# A helix and a strand against 5-hydroxyisourate hydrolase

Near the end of 5-hydroxyisourate hydrolase, a tyrosine projects from a beta strand, offering a ring to lean against and a hydroxyl to hydrogen bond with. The surface around it was the site for a 63-residue minibinder.

Target sequence: MAGITTHVLDLANGRPMAGVRIELFDLGTTPPTLLAQALSNADGRTDEPMLAAQAARPGDFELRFAVGEHFKDSNALAEVVPVRFTVFDPTQHYHVPLLCSPWCFSTYRGS

Starting binder: GIEEVEILKRIEEIIVEEYKKGKEVLRLYLLLKYKDKIIEVDLYNPSLEEVEEVLEEIKKEVQ

Folding the sequences together gives this model.
Amino acid sequence: MAGITTHVLDLANGRPMAGVRIELFDLGTTPPTLLAQALSNADGRTDEPMLAAQAARPGDFELRFAVGEHFKDSNALAEVVPVRFTVFDPTQHYHVPLLCSPWCFSTYRGS
Amino acid sequence: GIEEVEILKRIEEIIVEEYKKGKEVLRLYLLLKYKDKIIEVDLYNPSLEEVEEVLEEIKKEVQ
């Protein structure tokens, strides 16, 4: 199914990371346009896609993950992790998970 | 140290599972803070072998 989805995993314990504020921006405007915001749920996902299939379109997008509050009182790498990606074919599903810890974050784009 | 190596092992396990399912990894990005430096990796369409080699190099660097 077309659209943009995400998943947040805590690298320190290997479990989903709930309560992370996630924002999706369209970088095609200046300033970028906020398209959606959500909190990760108990499964580390969002209850609805960050971009619904009906709204799918080509463009440059950025997911922003506010992980700083989850890594209290640490030398956290970042308060907010930005993940930029380009949608070339909006009929494809874009799943962009974040794997994170205070000192490391990683993302990948799977098929 | 031990904590960094364990984090890298978890990342590797997650990515290897994608390959085992017959899926493609179209991009792998990693940013790791270690001591006074930032290690950054950005791979596009890597093979499993490339992922394993890069992660092993980082593990050696943070040991």

All structures here were modeled, and every effect on binding is a prediction rather than a measurement.

The binder's first strand paired with the target backbone from W103 to R109. Its first helix lay across target L11, L99, W103 and that tyrosine, Y108. A script chose the substitutions, always in the binder, and each variant was compared with the best so far, the working design.

## The helix face and the paired strand

The first variant was I15Y/L31K. Binder I15 had rested against target Y108, and L31 against target L77 and F105. Predicted affinity was lower, and the binder could not be placed reliably. A bulkier ring may have crowded Y108, or lysine's charge may have suited the nonpolar patch poorly.

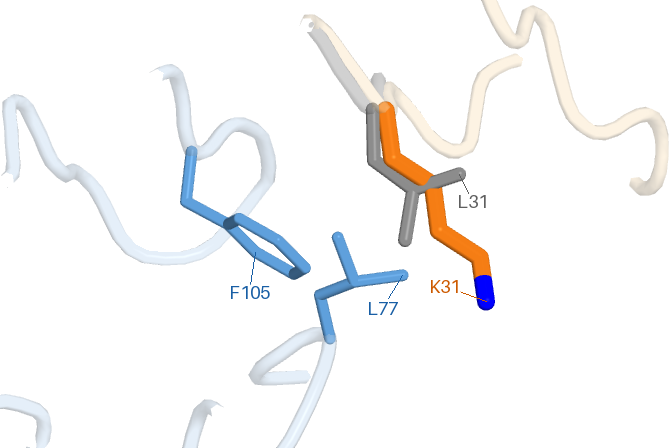
L31K laid onto the earlier pose beside target L77 and F105, with the old side chain gray, the new one orange and target residues blue. In every panel, a dashed line is a polar contact in that particular model; only those that persist from model to model count as bonds in the text.

I7V/L32M changed two residues that touched target W103 and C104, with I7 also reaching target L11. Predicted affinity increased greatly, and this became the working design. Both replacements kept those partners, while binder E4 gained contact with target W103 and binder L30 lost contact with target S106. Smaller valine and flexible methionine may have settled better around the tryptophan, though neither was tested alone.

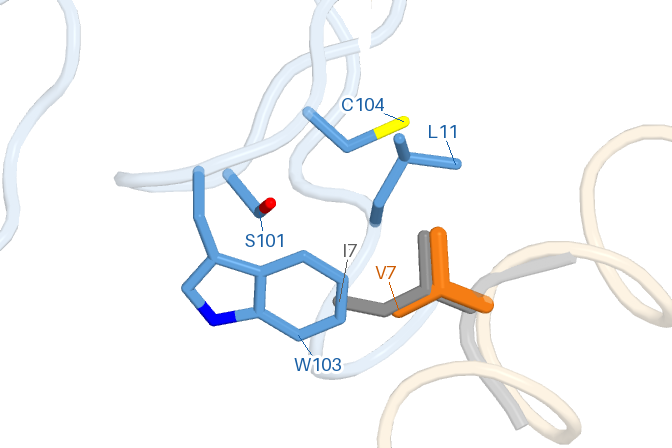
I7V with target L11, W103 and C104.

## Around the target's C-terminal tail

In K9R/L26F, binder K9 had no consistent partner, while L26 lay against target R109 and G110 and shared a backbone hydrogen bond with R109. Predicted affinity was essentially unchanged, so the working design stayed. F26 extended the contact to target S111, and binder R10 gained a hydrogen bond to the backbone of target A12, without evident benefit.

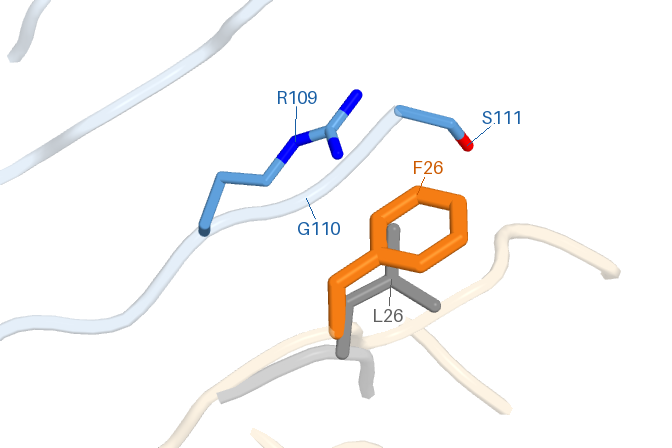
L26F beside target R109, G110 and S111.

E18K/K23G altered a helix glutamate resting on target Y108 and a loop lysine that grazed target S111. The pair was predicted to be tolerated, with no gain, and was not kept. K18 still leaned on the ring and G23 remained marginal. Lysine's methylene groups could plausibly stand in for glutamate's despite the reversed charge.

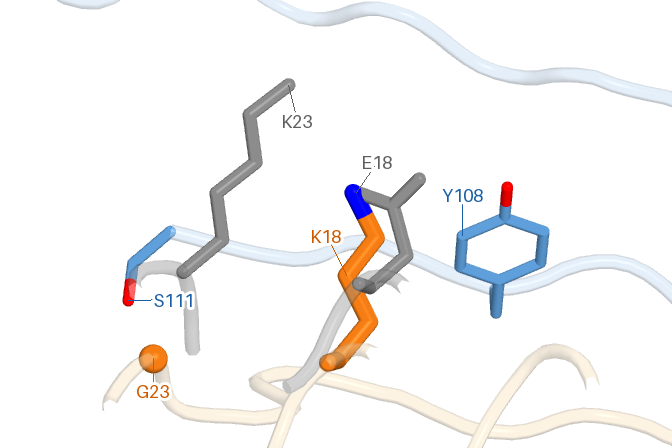
E18K and K23G with target Y108 and S111.

L26F/V41A again replaced the leucine beside target R109 and G110, now together with a second-strand valine that had no regular target contact. Predicted affinity was higher, and both were carried forward. F26 again reached target S111, while A41 stayed out of the interface. Because L26F had brought no gain alongside K9R, the accompanying substitution seemed to matter, in a way the contacts did not explain.

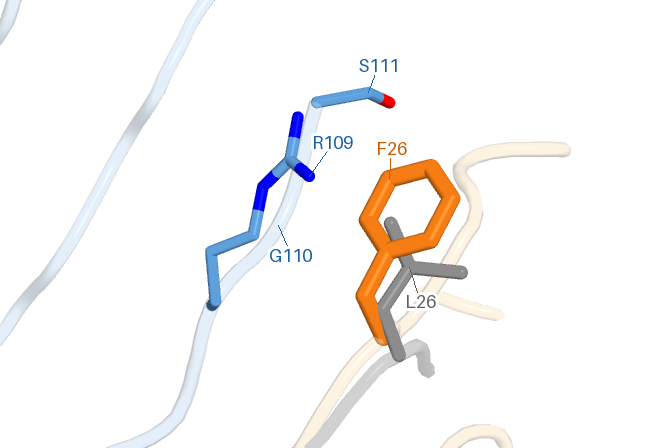
L26F with the target's tail, R109 through S111.

F26S/K33R changed both ends of the paired strand. Binder F26 had covered target R109 through S111, and K33 had touched target L77 while pairing with the backbone of target W103. Predicted affinity decreased, and the variant was dropped. S26 and R33 added hydrogen bonds to the target backbone at R109 and N75, respectively, and R33 also leaned on W103. Those additions perhaps could not repay the loss of the ring's packing along the tail.

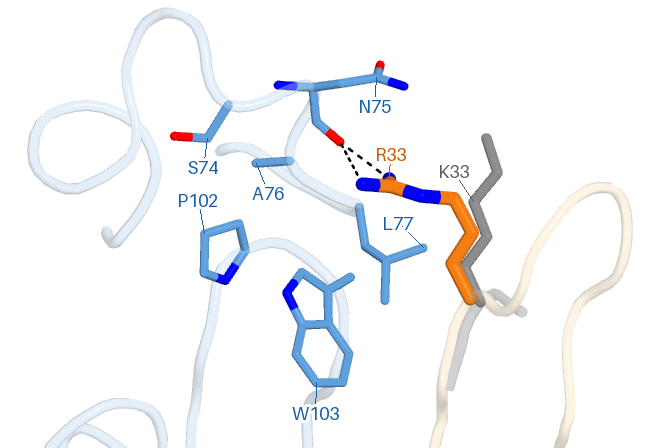
K33R near target N75, L77 and W103.

F26L/L28F restored leucine beside the tail and replaced binder L28, which had only skimmed target S106, T107 and Y108. This combination was predicted to be damaging and was set aside. L26 kept target R109 but lost G110 and S111, while F28 engaged no more than its predecessor. The likeliest cost was reduced coverage of the tail.

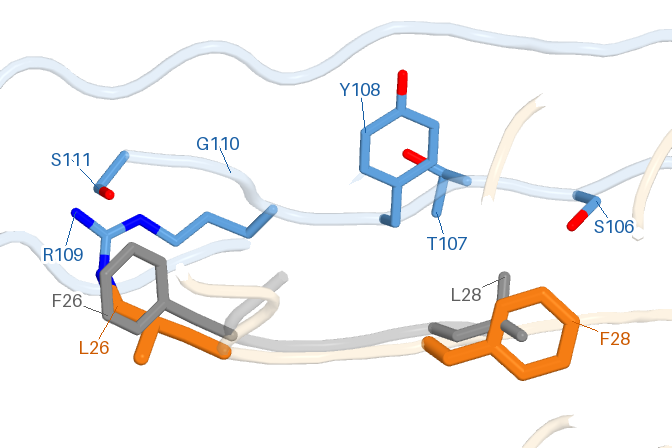
F26L and L28F along target S106 through S111.

## The tyrosine's neighbors

I15N/E18W replaced two helix residues lying against target Y108, with E18 also hydrogen bonding to it. Predicted affinity was far lower, and the working design stood. N15 scarcely reached the tyrosine, and W18 touched it and target H95 without making that hydrogen bond. Binder E24 also lost its bonds to target S111. A short polar residue beside a bulky one probably spoiled the fit around the ring.

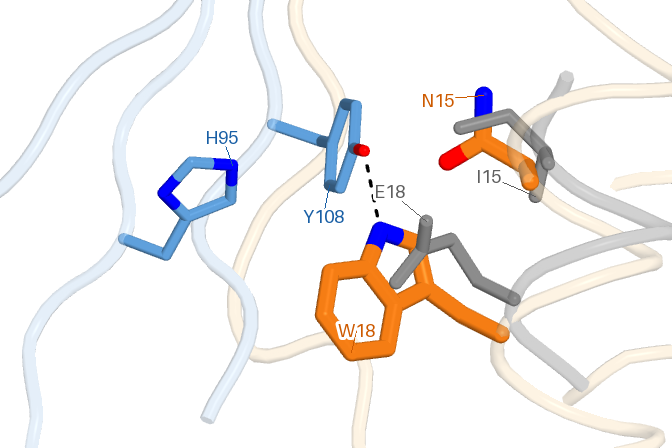
I15N and E18W with target H95 and Y108.

Next came E24R/L28W. The backbone of binder E24 had hydrogen bonded to target S111, and L28 had made only glancing contact with target S106 through Y108. The pair was predicted to be advantageous and entered the working design. W28 hydrogen bonded to S106 and lay against Y108, and binder L30 met target C104. Meanwhile, R24 lost the bonds to S111, and binder F26 no longer rested on it. Tryptophan's ring NH, which leucine and phenylalanine lack, may explain the gain, although E24R could have contributed.

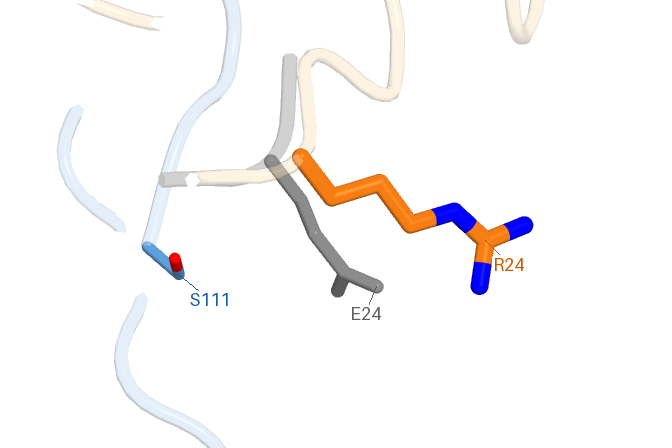
E24R beside target S111.

## The rim and beyond

E52K/I58L changed two second-helix residues, neither in lasting contact with the target. Predicted affinity held about level, and neither was retained. Binder L31 picked up contact with target L77, but the new side chains remained outside the interface, presumably the reason they mattered little.

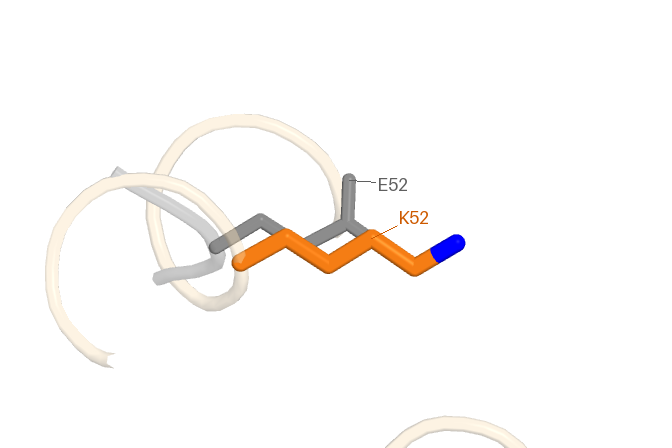
E52K, with no target residue close enough to draw.

E52K/K59M paired the same charge reversal with a change at K59, which also lacked a target partner. There was no appreciable shift in predicted affinity, and the working design remained. Neither replacement engaged the target, suggesting that charge at these positions had little influence.

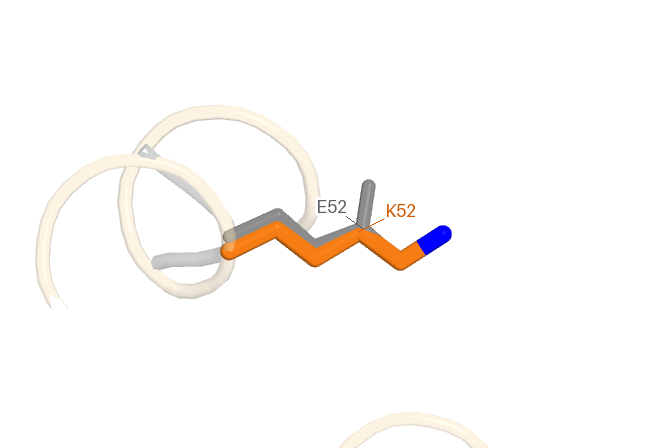
E52K in this variant, with no target residue near enough to show.

In E13S/K23R, binder E13 had no persistent target contact and K23 merely brushed target S111. The substitutions were predicted to be tolerated but offered no improvement and were left behind. Both new residues stayed peripheral, which probably limited their effect. Elsewhere, binder L31 gained contact with target L77, and binder W28 lost it with target Y108.

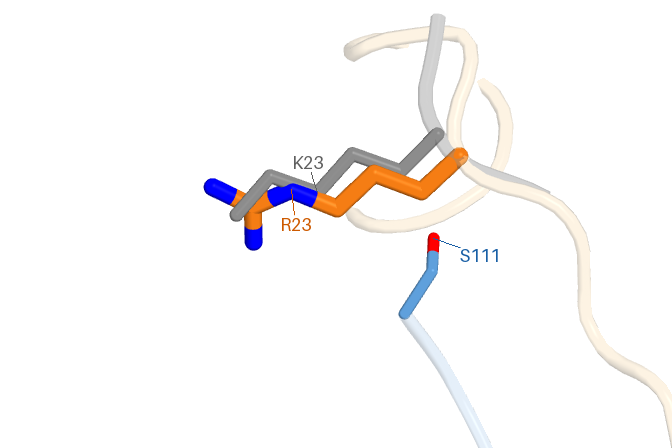
K23R near target S111.

## The leucine patch and the adjoining strand

I11T/V25A changed a helix isoleucine seated against target L11, L99 and S106, and a loop valine at the fringe of target Y108 and R109. Predicted affinity decreased sharply, and the variant was discarded. Modeling yielded no dependable arrangement of the complex. Smaller, polar threonine may have covered the leucines poorly, though V25A could share the blame.

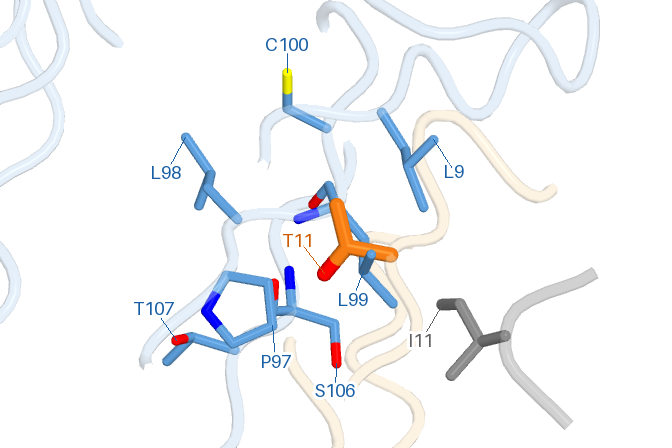
I11T laid onto the earlier pose, near target L9, L99 and S106.

F26H/R27K altered two residues that paired with the backbone of target R109. F26 had also rested on R109 and G110, and R27 had hydrogen bonded to the backbone of target R84. The pair was predicted to be severely damaging and was not adopted. The binder shifted, neither new residue held a consistent contact, and binder L30 left target C104. Histidine's polarity and lysine's lack of a guanidinium group may each have loosened this end of the strand.

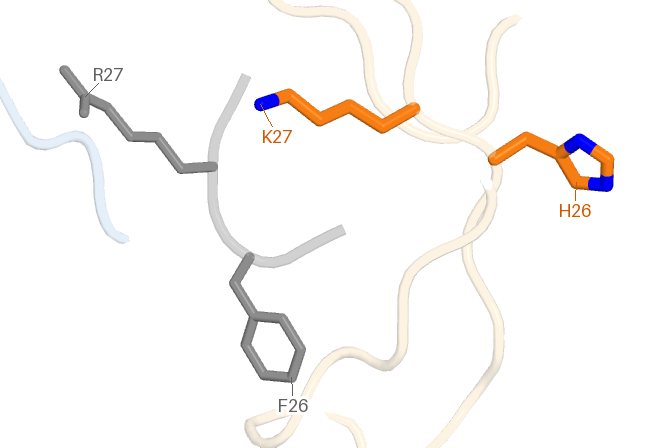
F26H and R27K with the old binder laid onto the new pose, and no target residue close enough to draw.

I14F/E18V replaced an isoleucine touching target L9 and L99, and the glutamate that lay against and hydrogen bonded to target Y108. Predicted affinity was much lower, leaving the working design in place. No trustworthy binding geometry emerged. Phenylalanine may have been too large for the patch, while valine could not supply the hydrogen bond and generally favors helices less.

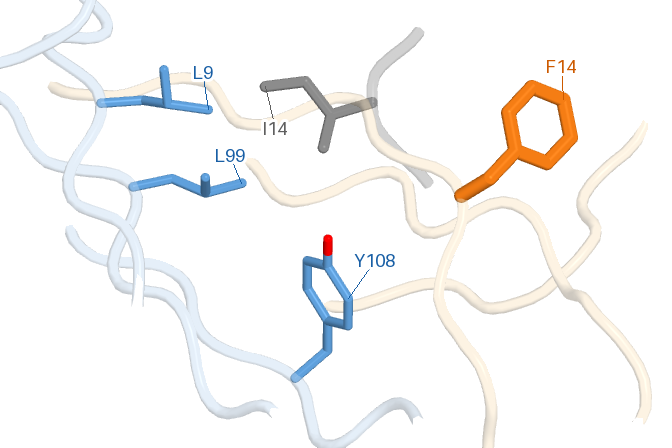
I14F laid onto the earlier pose, with target L9, L99 and Y108.

I11E/V25Y revisited the isoleucine on target L11, L99 and S106, and the valine bordering target Y108 and R109. A large decrease in predicted affinity followed, and the variant was rejected. The binder's position was again uncertain. Burying a carboxylate among leucines would be costly, consistent with the threonine result, but both variants also changed position 25.

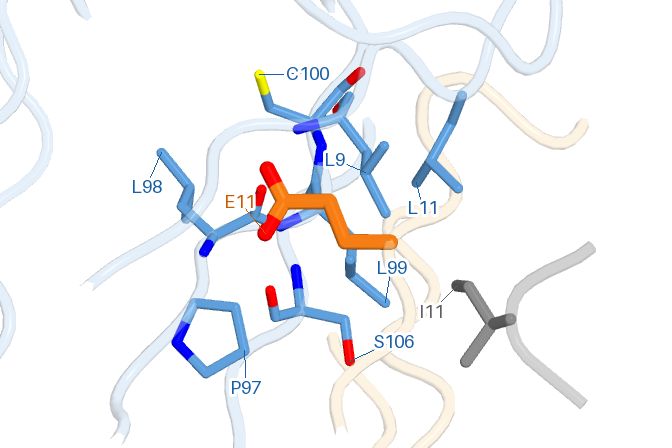
I11E laid onto the earlier pose, among target L9, L11, L99 and S106.

## The whole interface

The best design overall carried I7V/E24R/L26F/L28W/L32M/V41A. Its predicted affinity was far higher than the starting binder's, and its interface was modeled with confidence.

Final binder: GIEEVEVLKRIEEIIVEEYKKGKRVFRWYLLMKYKDKIIEADLYNPSLEEVEEVLEEIKKEVQ

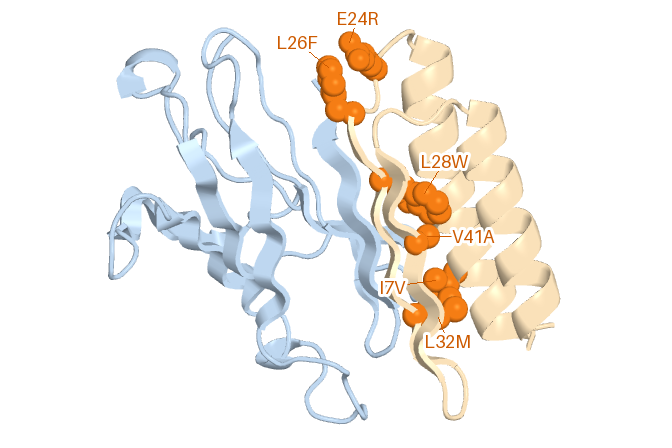
The final complex, with the target pale blue, the binder pale orange and side chains that differ from the start as orange spheres.

The predictions favored a binder strand, positions 26 to 33, paired with target W103 through R109. Along it they preferred phenylalanine at 26 over the tail, arginine at 27 reaching the backbone of target R84, and tryptophan at 28 bonding to target S106. Around target W103 and C104, they favored small, nonpolar valine at binder position 7 together with flexible methionine at 32.

On the helix, they favored isoleucines at 11 and 14 over the target's leucines and at 15 against Y108, with a long side chain such as glutamate or lysine at 18. Since substitutions came in pairs, these individual preferences remain inferences. The predictions argued against polar or charged residues at binder positions 11, 15, 26 and 31, and against bulky rings at 14, 15 and 18.